Interviewer: The target is a DUF2185 domain-containing protein from Comamonadaceae, possibly just one domain of it: MTWNFLQPRNLAVITTNRVVAGENEVLHVSHDEDDGGWQFLDGAAFAEADALVVGLGRMIDSDPTLAELADLPEGFVAKRRSKSDAWVRERRV

The starting design is this nanobody: QVQLVESGGGLVQVGGSLRLSCVVSGSLFSRGVIGWYRQAPGKRREMVADITPDGDTNYAGSVKGRFTISRDNAKKTSYLQMNNVKPEDTGVYYCRLLFGRKYWGQGTQVTVSS

Structure prediction before any mutation:
Amino acid sequence: MTWNFLQPRNLAVITTNRVVAGENEVLHVSHDEDDGGWQFLDGAAFAEADALVVGLGRMIDSDPTLAELADLPEGFVAKRRSKSDAWVRERRV
Amino acid sequence: QVQLVESGGGLVQVGGSLRLSCVVSGSLFSRGVIGWYRQAPGKRREMVADITPDGDTNYAGSVKGRFTISRDNAKKTSYLQMNNVKPEDTGVYYCRLLFGRKYWGQGTQVTVSS
């Protein structure tokens, strides 16, 4: 797989324990302005204790459909209703 | 209850050196990813460097070879050694701890003068 992200594979990113466990799919992705970081979330409500930090490369290896978002600009979010649906991108205020 | 306090900023001449420190209160320091970010007036905040608990580092291209990030878990402190500083290094430098969420310091000003 070609690596298209500007950030390296070992960039620390936020996800959830349910995503890592394979129980939930990634349905919400943000590219944050405050630190240039990324979050890969399932869109469900979660407590801080459910959040995990993993390498960016691990997220992409586990779900290659995320690679499409390599060009998501800082300050934007991408959402989809399921893994088979297209991403919808919008600017976060 | 996590607090990050940056220090060591100030006035430094072009070509000089400066060492910034970030002291983190609480037990999360040794488990989190520590990053240094900077923001110049009228510009967005940008990553300068980060370091994982295992010691893996990343640097912005503009600072590679000039800046060094480090961590001392016993002192719960991260350092940013800034060498051969340039006018474009001027800005407010922020420390960030990444563990489950983001924790930010209040920043320390670095001003590079000729």
């Amino acid at each position: 797989m070609t690596w298209n992200f500007l950030q390296p594979r070992n960039l620390a990113v936020i996800t959830t324990n349910r995503v890592v466990a394979g129980e939930n799919e990634v349905l919400h992705v943000s590219h944050d302005e405050d630190d240039g970081g990324w979050q890969f979330l399932d869109g469900a409500a979660f407590a801080e204790a459910d959040a995990l930090v993993v390498g960016l490369g691990r997220m992409i290896d586990s779900d290659p459909t995320l690679a499409e978002l390599a060009d998501l600009p800082e300050g934007f979010v991408a959402k989809r209703r399921s893994k088979s649906d297209a991403w919808v991108r919008e600017r976060r205020v | 209850q996590v607090q990050l306090v940056e220090s060591g900023g100030g006035l430094v001449q072009v070509g000089g050196s400066l060492r910034l420190s970030c002291v983190v209160s609480g037990s999360l320091f040794s488990r989190g990813v520590i990053g240094w970010y900077r923001q110049a007036p009228g510009k967005r905040r940008e990553m300068v460097a980060d370091i994982t608990p295992d010691g893996d580092t990343n640097y912005a291209g503009s600072v590679k070879g000039r800046f060094t990030i480090s961590r001392d878990n016993a002192k719960k402190t991260s350092y940013l050694q800034m060498n051969n500083v340039k006018p474009e290094d001027t800005g407010v430098y922020y420390c960030r701890l990444l563990f489950g969420r983001k924790y930010w310091g209040q920043g320390t000003q670095v001003t590079v003068s000729s």

How does it sit?

Designer: All structures and outcomes here are computed, not measured, with each effect judged at the modelled interface. Numbering is sequential along each chain, not by an antibody scheme.

In the binder's CDR3, Lys102 forms salt bridges with the target's acidic loop of Asp32, Asp34 and Asp35. Arg96 also pairs with Asp35, and framework Tyr37 and Trp104 lean on this loop. The binder's Leu98 covers a hydrophobic strand surface made of Ala12, Ile14 and Val53, with Val33 also on Ala12. Elsewhere, the binder's Arg101 and Tyr103 meet the target's Glu48, Arg44 pairs with its Glu74, and Asn58 hydrogen-bonds to its Asn10.

Interviewer: What does Phe99Tyr do in the binder's CDR3?

Designer: Predicted binding is essentially unchanged, so the starting design remains the parent, the best so far. Phenylalanine only grazes the target's Val53 and tyrosine only grazes its Glu48, so the added hydroxyl seems to have little to work with.

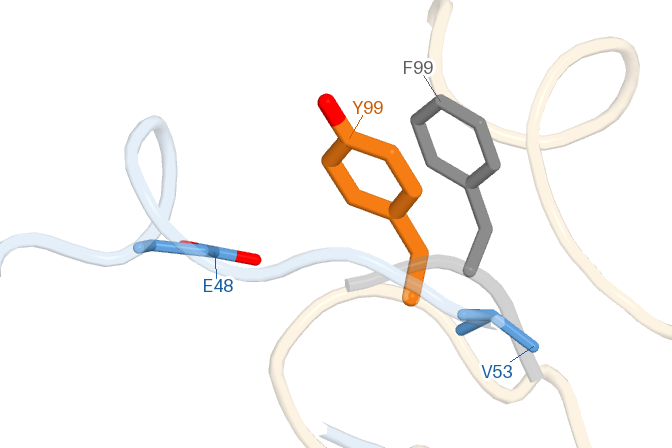
Phe99Tyr near target Glu48 and Val53, with the old side chain gray, the new one orange and the target's residues blue. Throughout, dashed lines are the polar contacts of just the one model drawn; the text follows the consensus of the predictions, so the two can differ.

Interviewer: And Arg101Ser, in the same loop?

Designer: It is computed to be neutral, and the parent stays. Serine gives up arginine's packing and salt bridge with the target's Glu48, which suggests that this ion pair contributes little.

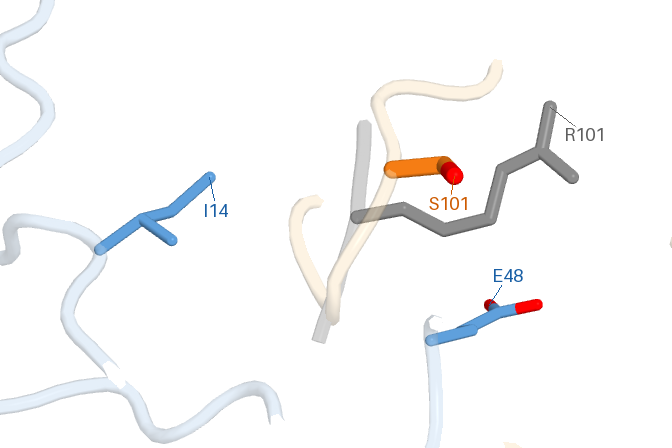
Arg101Ser with target Ile14 and Glu48.

Interviewer: What about Val33Thr in CDR1?

Designer: Predicted binding holds level, and the mutation is not kept. Threonine has much the same branched shape as valine and rests on the target's Ala12 as valine does.

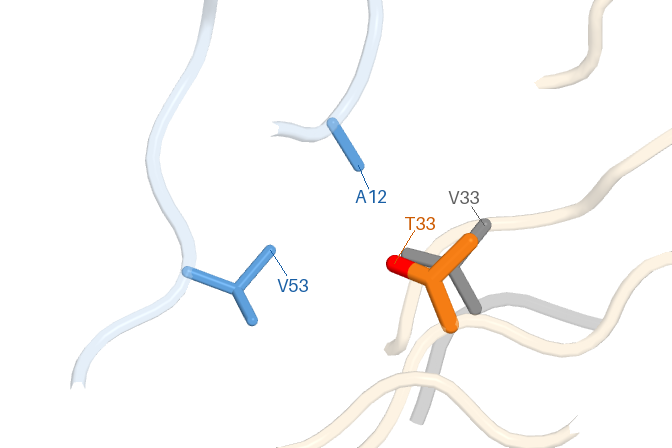
Val33Thr beside target Ala12 and Val53.

Interviewer: How does Gly100Ser/Lys102Tyr fare in CDR3?

Designer: Predicted binding is weaker, and the pose becomes uncertain. Gly100 only brushes the target, whereas Lys102 pairs with three of its aspartates. Losing that charge is a plausible cause, though the mutations cannot be separated.

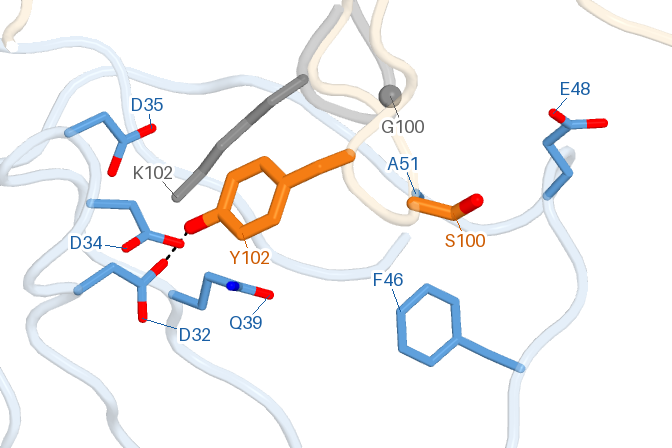
Gly100Ser/Lys102Tyr with target Asp32, Asp34, Asp35, Phe46 and Glu48.

Interviewer: And Arg96Met/Leu98Lys, also in CDR3?

Designer: The pair is computed to be unfavorable, with no reliable pose. Methionine cannot replace Arg96's salt bridge to the target's Asp35, and lysine brings charge where Leu98 covers a hydrophobic surface. Either could hurt.

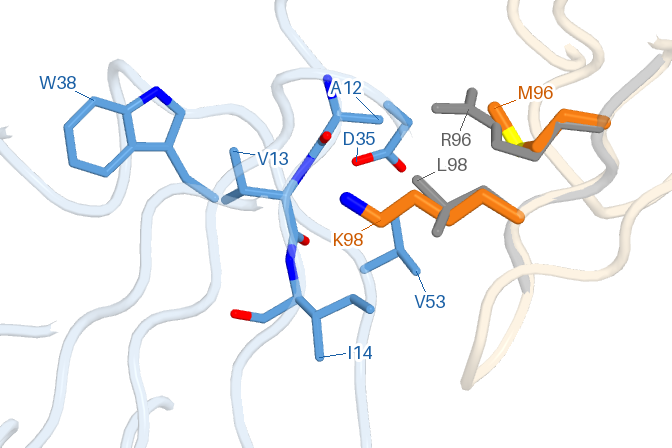
Arg96Met/Leu98Lys laid onto the parent's pose, with target Ala12, Ile14, Asp35 and Val53.

Interviewer: What happens with Asn58Asp/Lys102Ile, in CDR2 and CDR3?

Designer: Predicted binding weakens, and the binder's placement is doubtful. Isoleucine has no charge to offer the target's aspartates, while Asp58 alters the hydrogen-bond partner of its Asn10. Both make the binder more negative, which may suit this acidic face poorly.

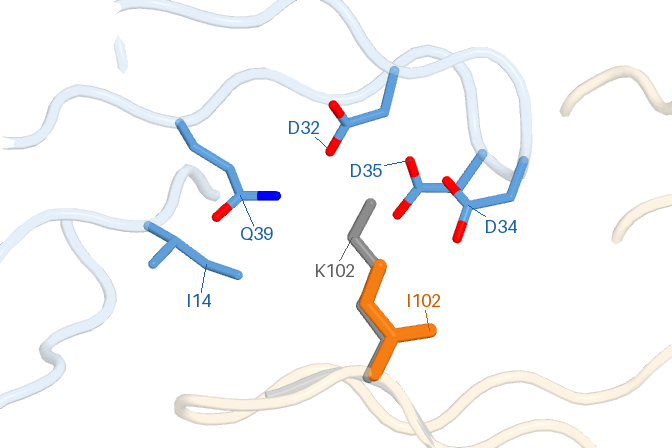
Lys102Ile laid onto the parent's pose, with target Asp32, Asp34 and Asp35.

Interviewer: And Asp56Thr/Lys102Tyr, in those same loops?

Designer: This is computed to be unfavorable too, again without a trustworthy pose, so the parent stands. Asp56 makes only glancing contact with the target's Asn10, so suspicion falls on the lost lysine.

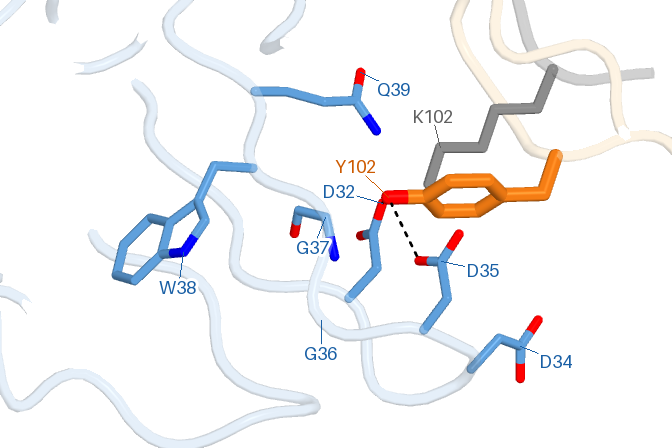
Lys102Tyr with target Asp32, Asp34, Asp35 and Gln39.

Interviewer: What does Gly100Trp do in CDR3?

Designer: Predicted binding is much stronger, and this becomes the parent. Glycine merely skims the target's Ile14, Ala51 and Val53, whereas tryptophan lies against its Phe46, Ala47 and Glu48. The broad indole ring probably buries surface that glycine leaves open.

Neighboring contacts shift too. The binder's Arg31 gains a salt bridge to Glu48, Phe99 settles against Glu48, and Lys102 against Asp32. Meanwhile Leu98 loses its packing on Val53, and Arg101's packing and Tyr103's hydrogen bond to Glu48 go.

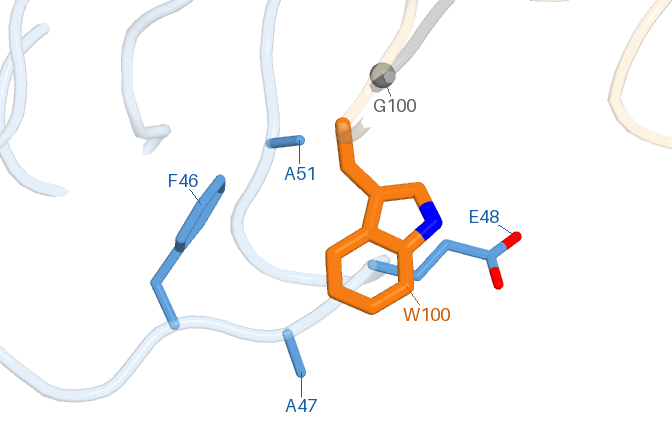
Gly100Trp with target Phe46, Ala47, Glu48 and Ala51.

Interviewer: On that parent, what about Pro53Ala/Phe99Tyr, in CDR2 and CDR3?

Designer: It is computed to be favorable, and both mutations carry forward. The binder's residue 53 has no lasting target contact before or after, and either ring at 99 rests on the target's Glu48. The contacts don't explain the gain.

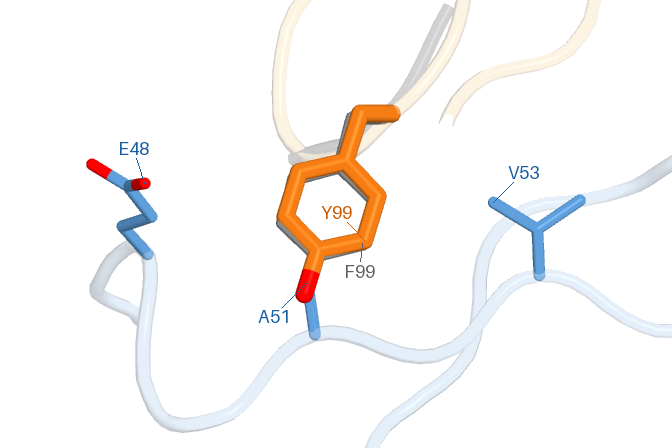
Phe99Tyr with target Glu48, Ala51 and Val53.

Interviewer: And Tyr99Trp/Trp100Phe in CDR3?

Designer: Predicted binding is far weaker. Tryptophan at 99 leaves the target's Glu48 and just grazes Ile14 and Val53. Phenylalanine at 100 still meets Phe46, Ala47 and Glu48, but with a smaller ring. Either change could be responsible.

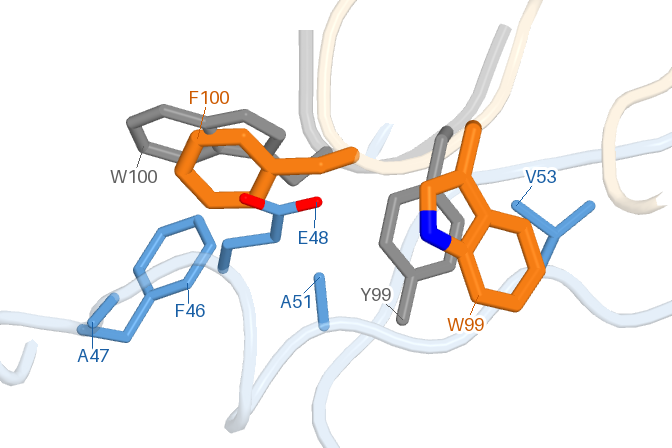
Tyr99Trp/Trp100Phe with target Phe46, Ala47, Glu48 and Val53.

Interviewer: How about Tyr99Phe/Lys102Arg?

Designer: The combination is computed to be unfavorable. Phe99 stays on the target's Glu48, and arginine keeps all three salt bridges but no longer packs against Asp34. The binder even gains hydrogen bonds, from Tyr37 and Arg45 to the acidic loop's backbone and from Asp56 to Asn10. Lysine may fit better, but the contacts give no clear answer.

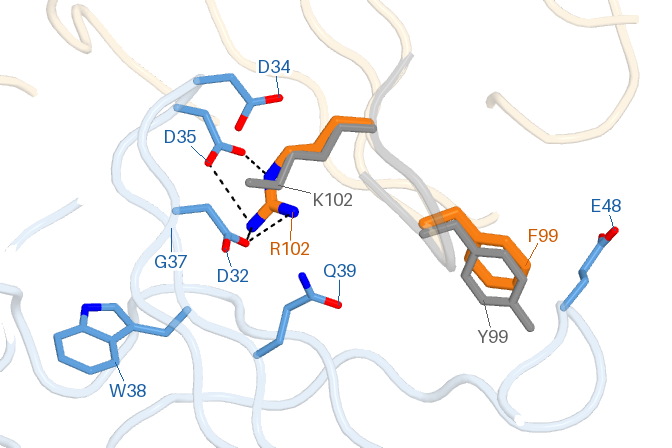
Tyr99Phe/Lys102Arg with target Asp32, Asp34, Asp35 and Glu48.

Interviewer: What does Lys102Asn do alone?

Designer: Predicted binding is much weaker, and no dependable pose emerges. This trial isolates the lysine. Asparagine is short and neutral, so it presumably can neither span the target's three aspartates nor offset their charge.

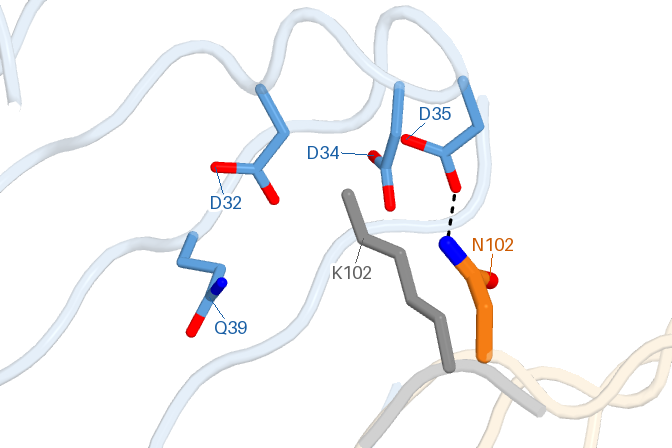
Lys102Asn with target Asp32, Asp34, Asp35 and Gln39.

Interviewer: And Leu28Arg/Tyr99Arg, in CDR1 and CDR3?

Designer: It is computed to be strongly unfavorable, so the parent is unchanged. Leu28's light touch and Tyr99's packing on the target's Glu48 both become salt bridges, and the binder's Leu98 regains Val53. Two arginines crowding one glutamate may repel each other or give up too much water.

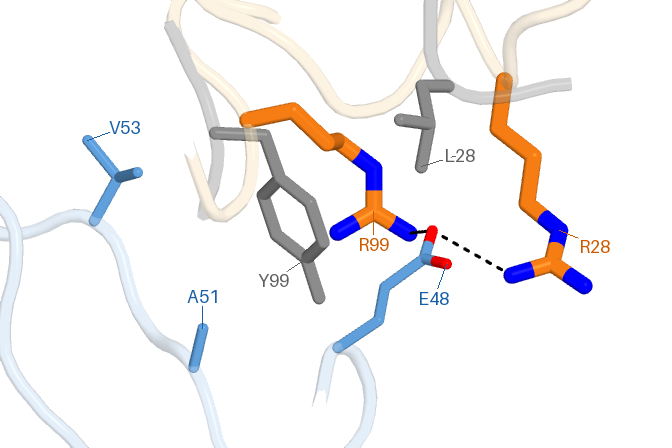
Leu28Arg/Tyr99Arg with target Glu48, Ala51 and Val53.

Interviewer: What about Val33Phe/Thr57Asn, in CDR1 and CDR2?

Designer: Predicted binding is far weaker. Phenylalanine reaches the target's Val53 as well as Ala12, while Asn57 loses threonine's faint contact with Asn10. The ring may be too bulky here, although the contacts don't establish that.

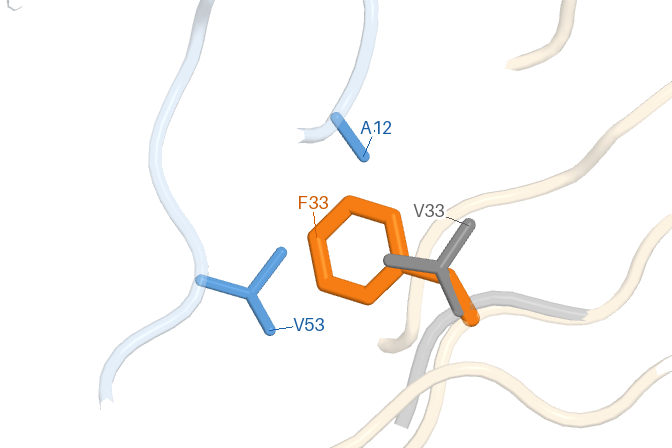
Val33Phe with target Ala12 and Val53.

Interviewer: And Thr52Trp in CDR2?

Designer: This gives stronger predicted binding and a new parent. Threonine makes no consistent contact, but tryptophan reaches the target's Ala12, Val53 and Val54. Covering more of that hydrophobic surface apparently outweighs the binder's Arg96 losing its packing against Asp35.

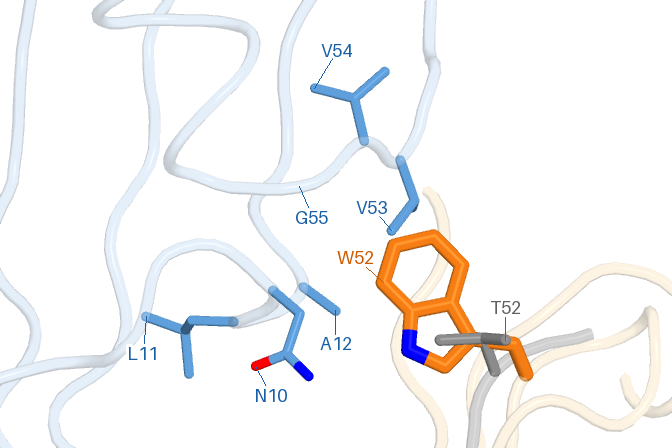
Thr52Trp with target Asn10, Ala12, Val53 and Val54.

Interviewer: What comes of Asp56Arg/Tyr99Thr, in CDR2 and CDR3?

Designer: It is computed to be favorable, and both mutations join the parent. Residue 56 has no stable target contact in either form. Thr99 comes off the target's Glu48 and lightly touches Ile14 and Val53, while the binder's Leu28 now packs against Glu48. Added positive charge or a roomier loop might help, but neither is isolated.

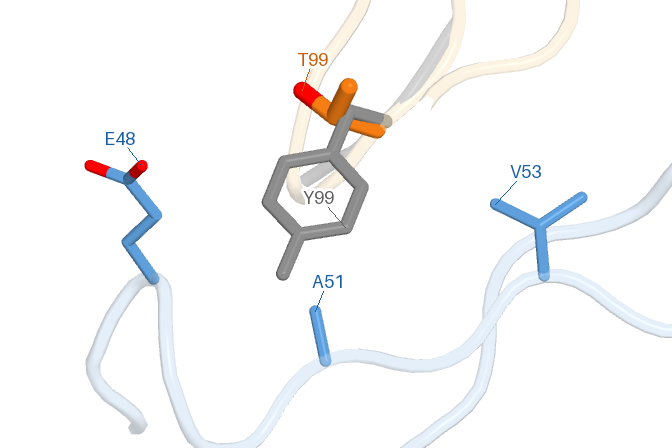
Tyr99Thr with target Glu48, Ala51 and Val53.

Interviewer: And Arg96Met/Leu98Trp in CDR3?

Designer: Predicted binding is much weaker, with the pose in doubt. The salt bridge to the target's Asp35 is no longer possible, and tryptophan may overfill leucine's place on Ala12, Ile14 and Val53. As before, the two positions change together, so their shares are unknown.

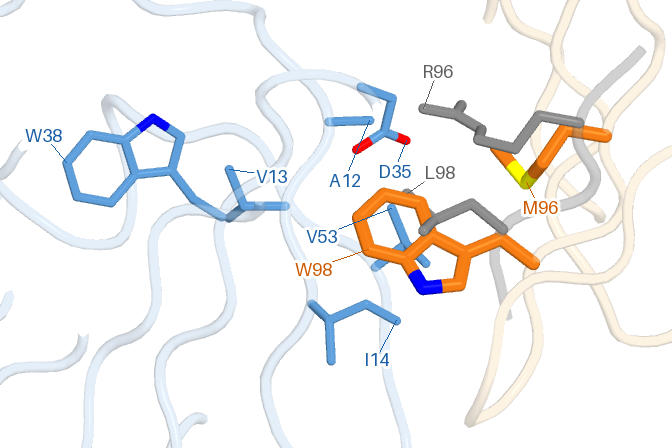
Arg96Met/Leu98Trp laid onto the parent's pose, with target Ala12, Ile14, Asp35 and Val53.

Interviewer: What does Trp100Lys do?

Designer: It is computed to be highly unfavorable, and the parent stays. Lysine lies against the target's Glu48 and Ala51 but loses Phe46. The binder's Arg101 gains a salt bridge to Glu48, while Leu28 loses Glu48 and Val33 loses Val53. A flexible, charged chain seems a poor substitute for a broad ring here.

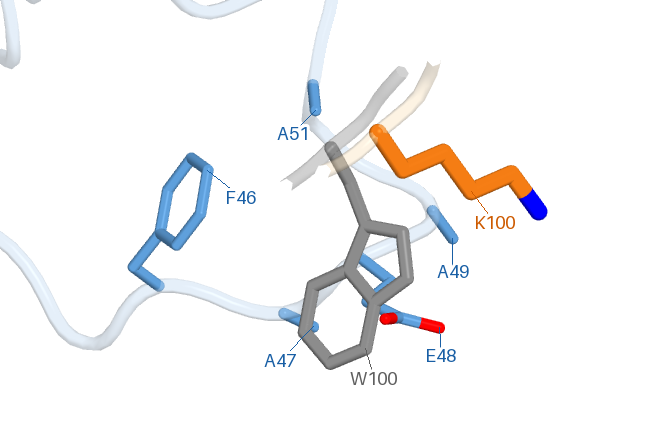
Trp100Lys with target Phe46, Ala47, Glu48 and Ala51.

Interviewer: Which design is best overall?

Designer: The one carrying Thr52Trp/Pro53Ala/Asp56Arg/Phe99Thr/Gly100Trp. Its predicted binding is much stronger than the starting design's, and its interface is modelled with confidence.

Its sequence is: QVQLVESGGGLVQVGGSLRLSCVVSGSLFSRGVIGWYRQAPGKRREMVADIWADGRTNYAGSVKGRFTISRDNAKKTSYLQMNNVKPEDTGVYYCRLLTWRKYWGQGTQVTVSS

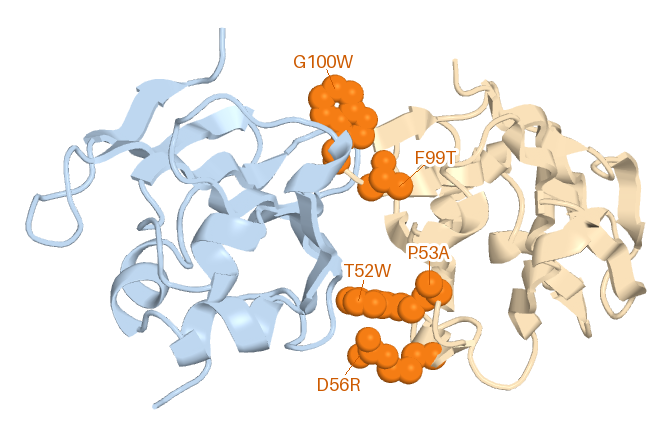
The final complex, with the target pale blue, the binder pale orange and side chains that differ from the start as orange spheres.

Interviewer: So what does this target want from a binder?

Designer: The predictions favor positive charge at the target's Asp32, Asp34 and Asp35, supplied by the binder's Lys102 and Arg96 and flanked by Tyr37 and Trp104. They favor a large aromatic side chain, Trp100, against the target's Phe46 and Glu48. They also favor hydrophobic cover for its Ala12, Ile14, Val53 and Val54, shared among the binder's Trp52, Leu98 and Val33. At the edges, Arg44 keeps its salt bridge to the target's Glu74, and Asn58 its hydrogen bond to Asn10.

The predictions argue against a neutral residue at the binder's 102 or lysine at 100. With less certainty, since these come in pairs, they discourage bulk at 33, replacing Arg96 and Leu98, and clustering arginines around the target's Glu48, where packing appears to matter more than extra salt bridges.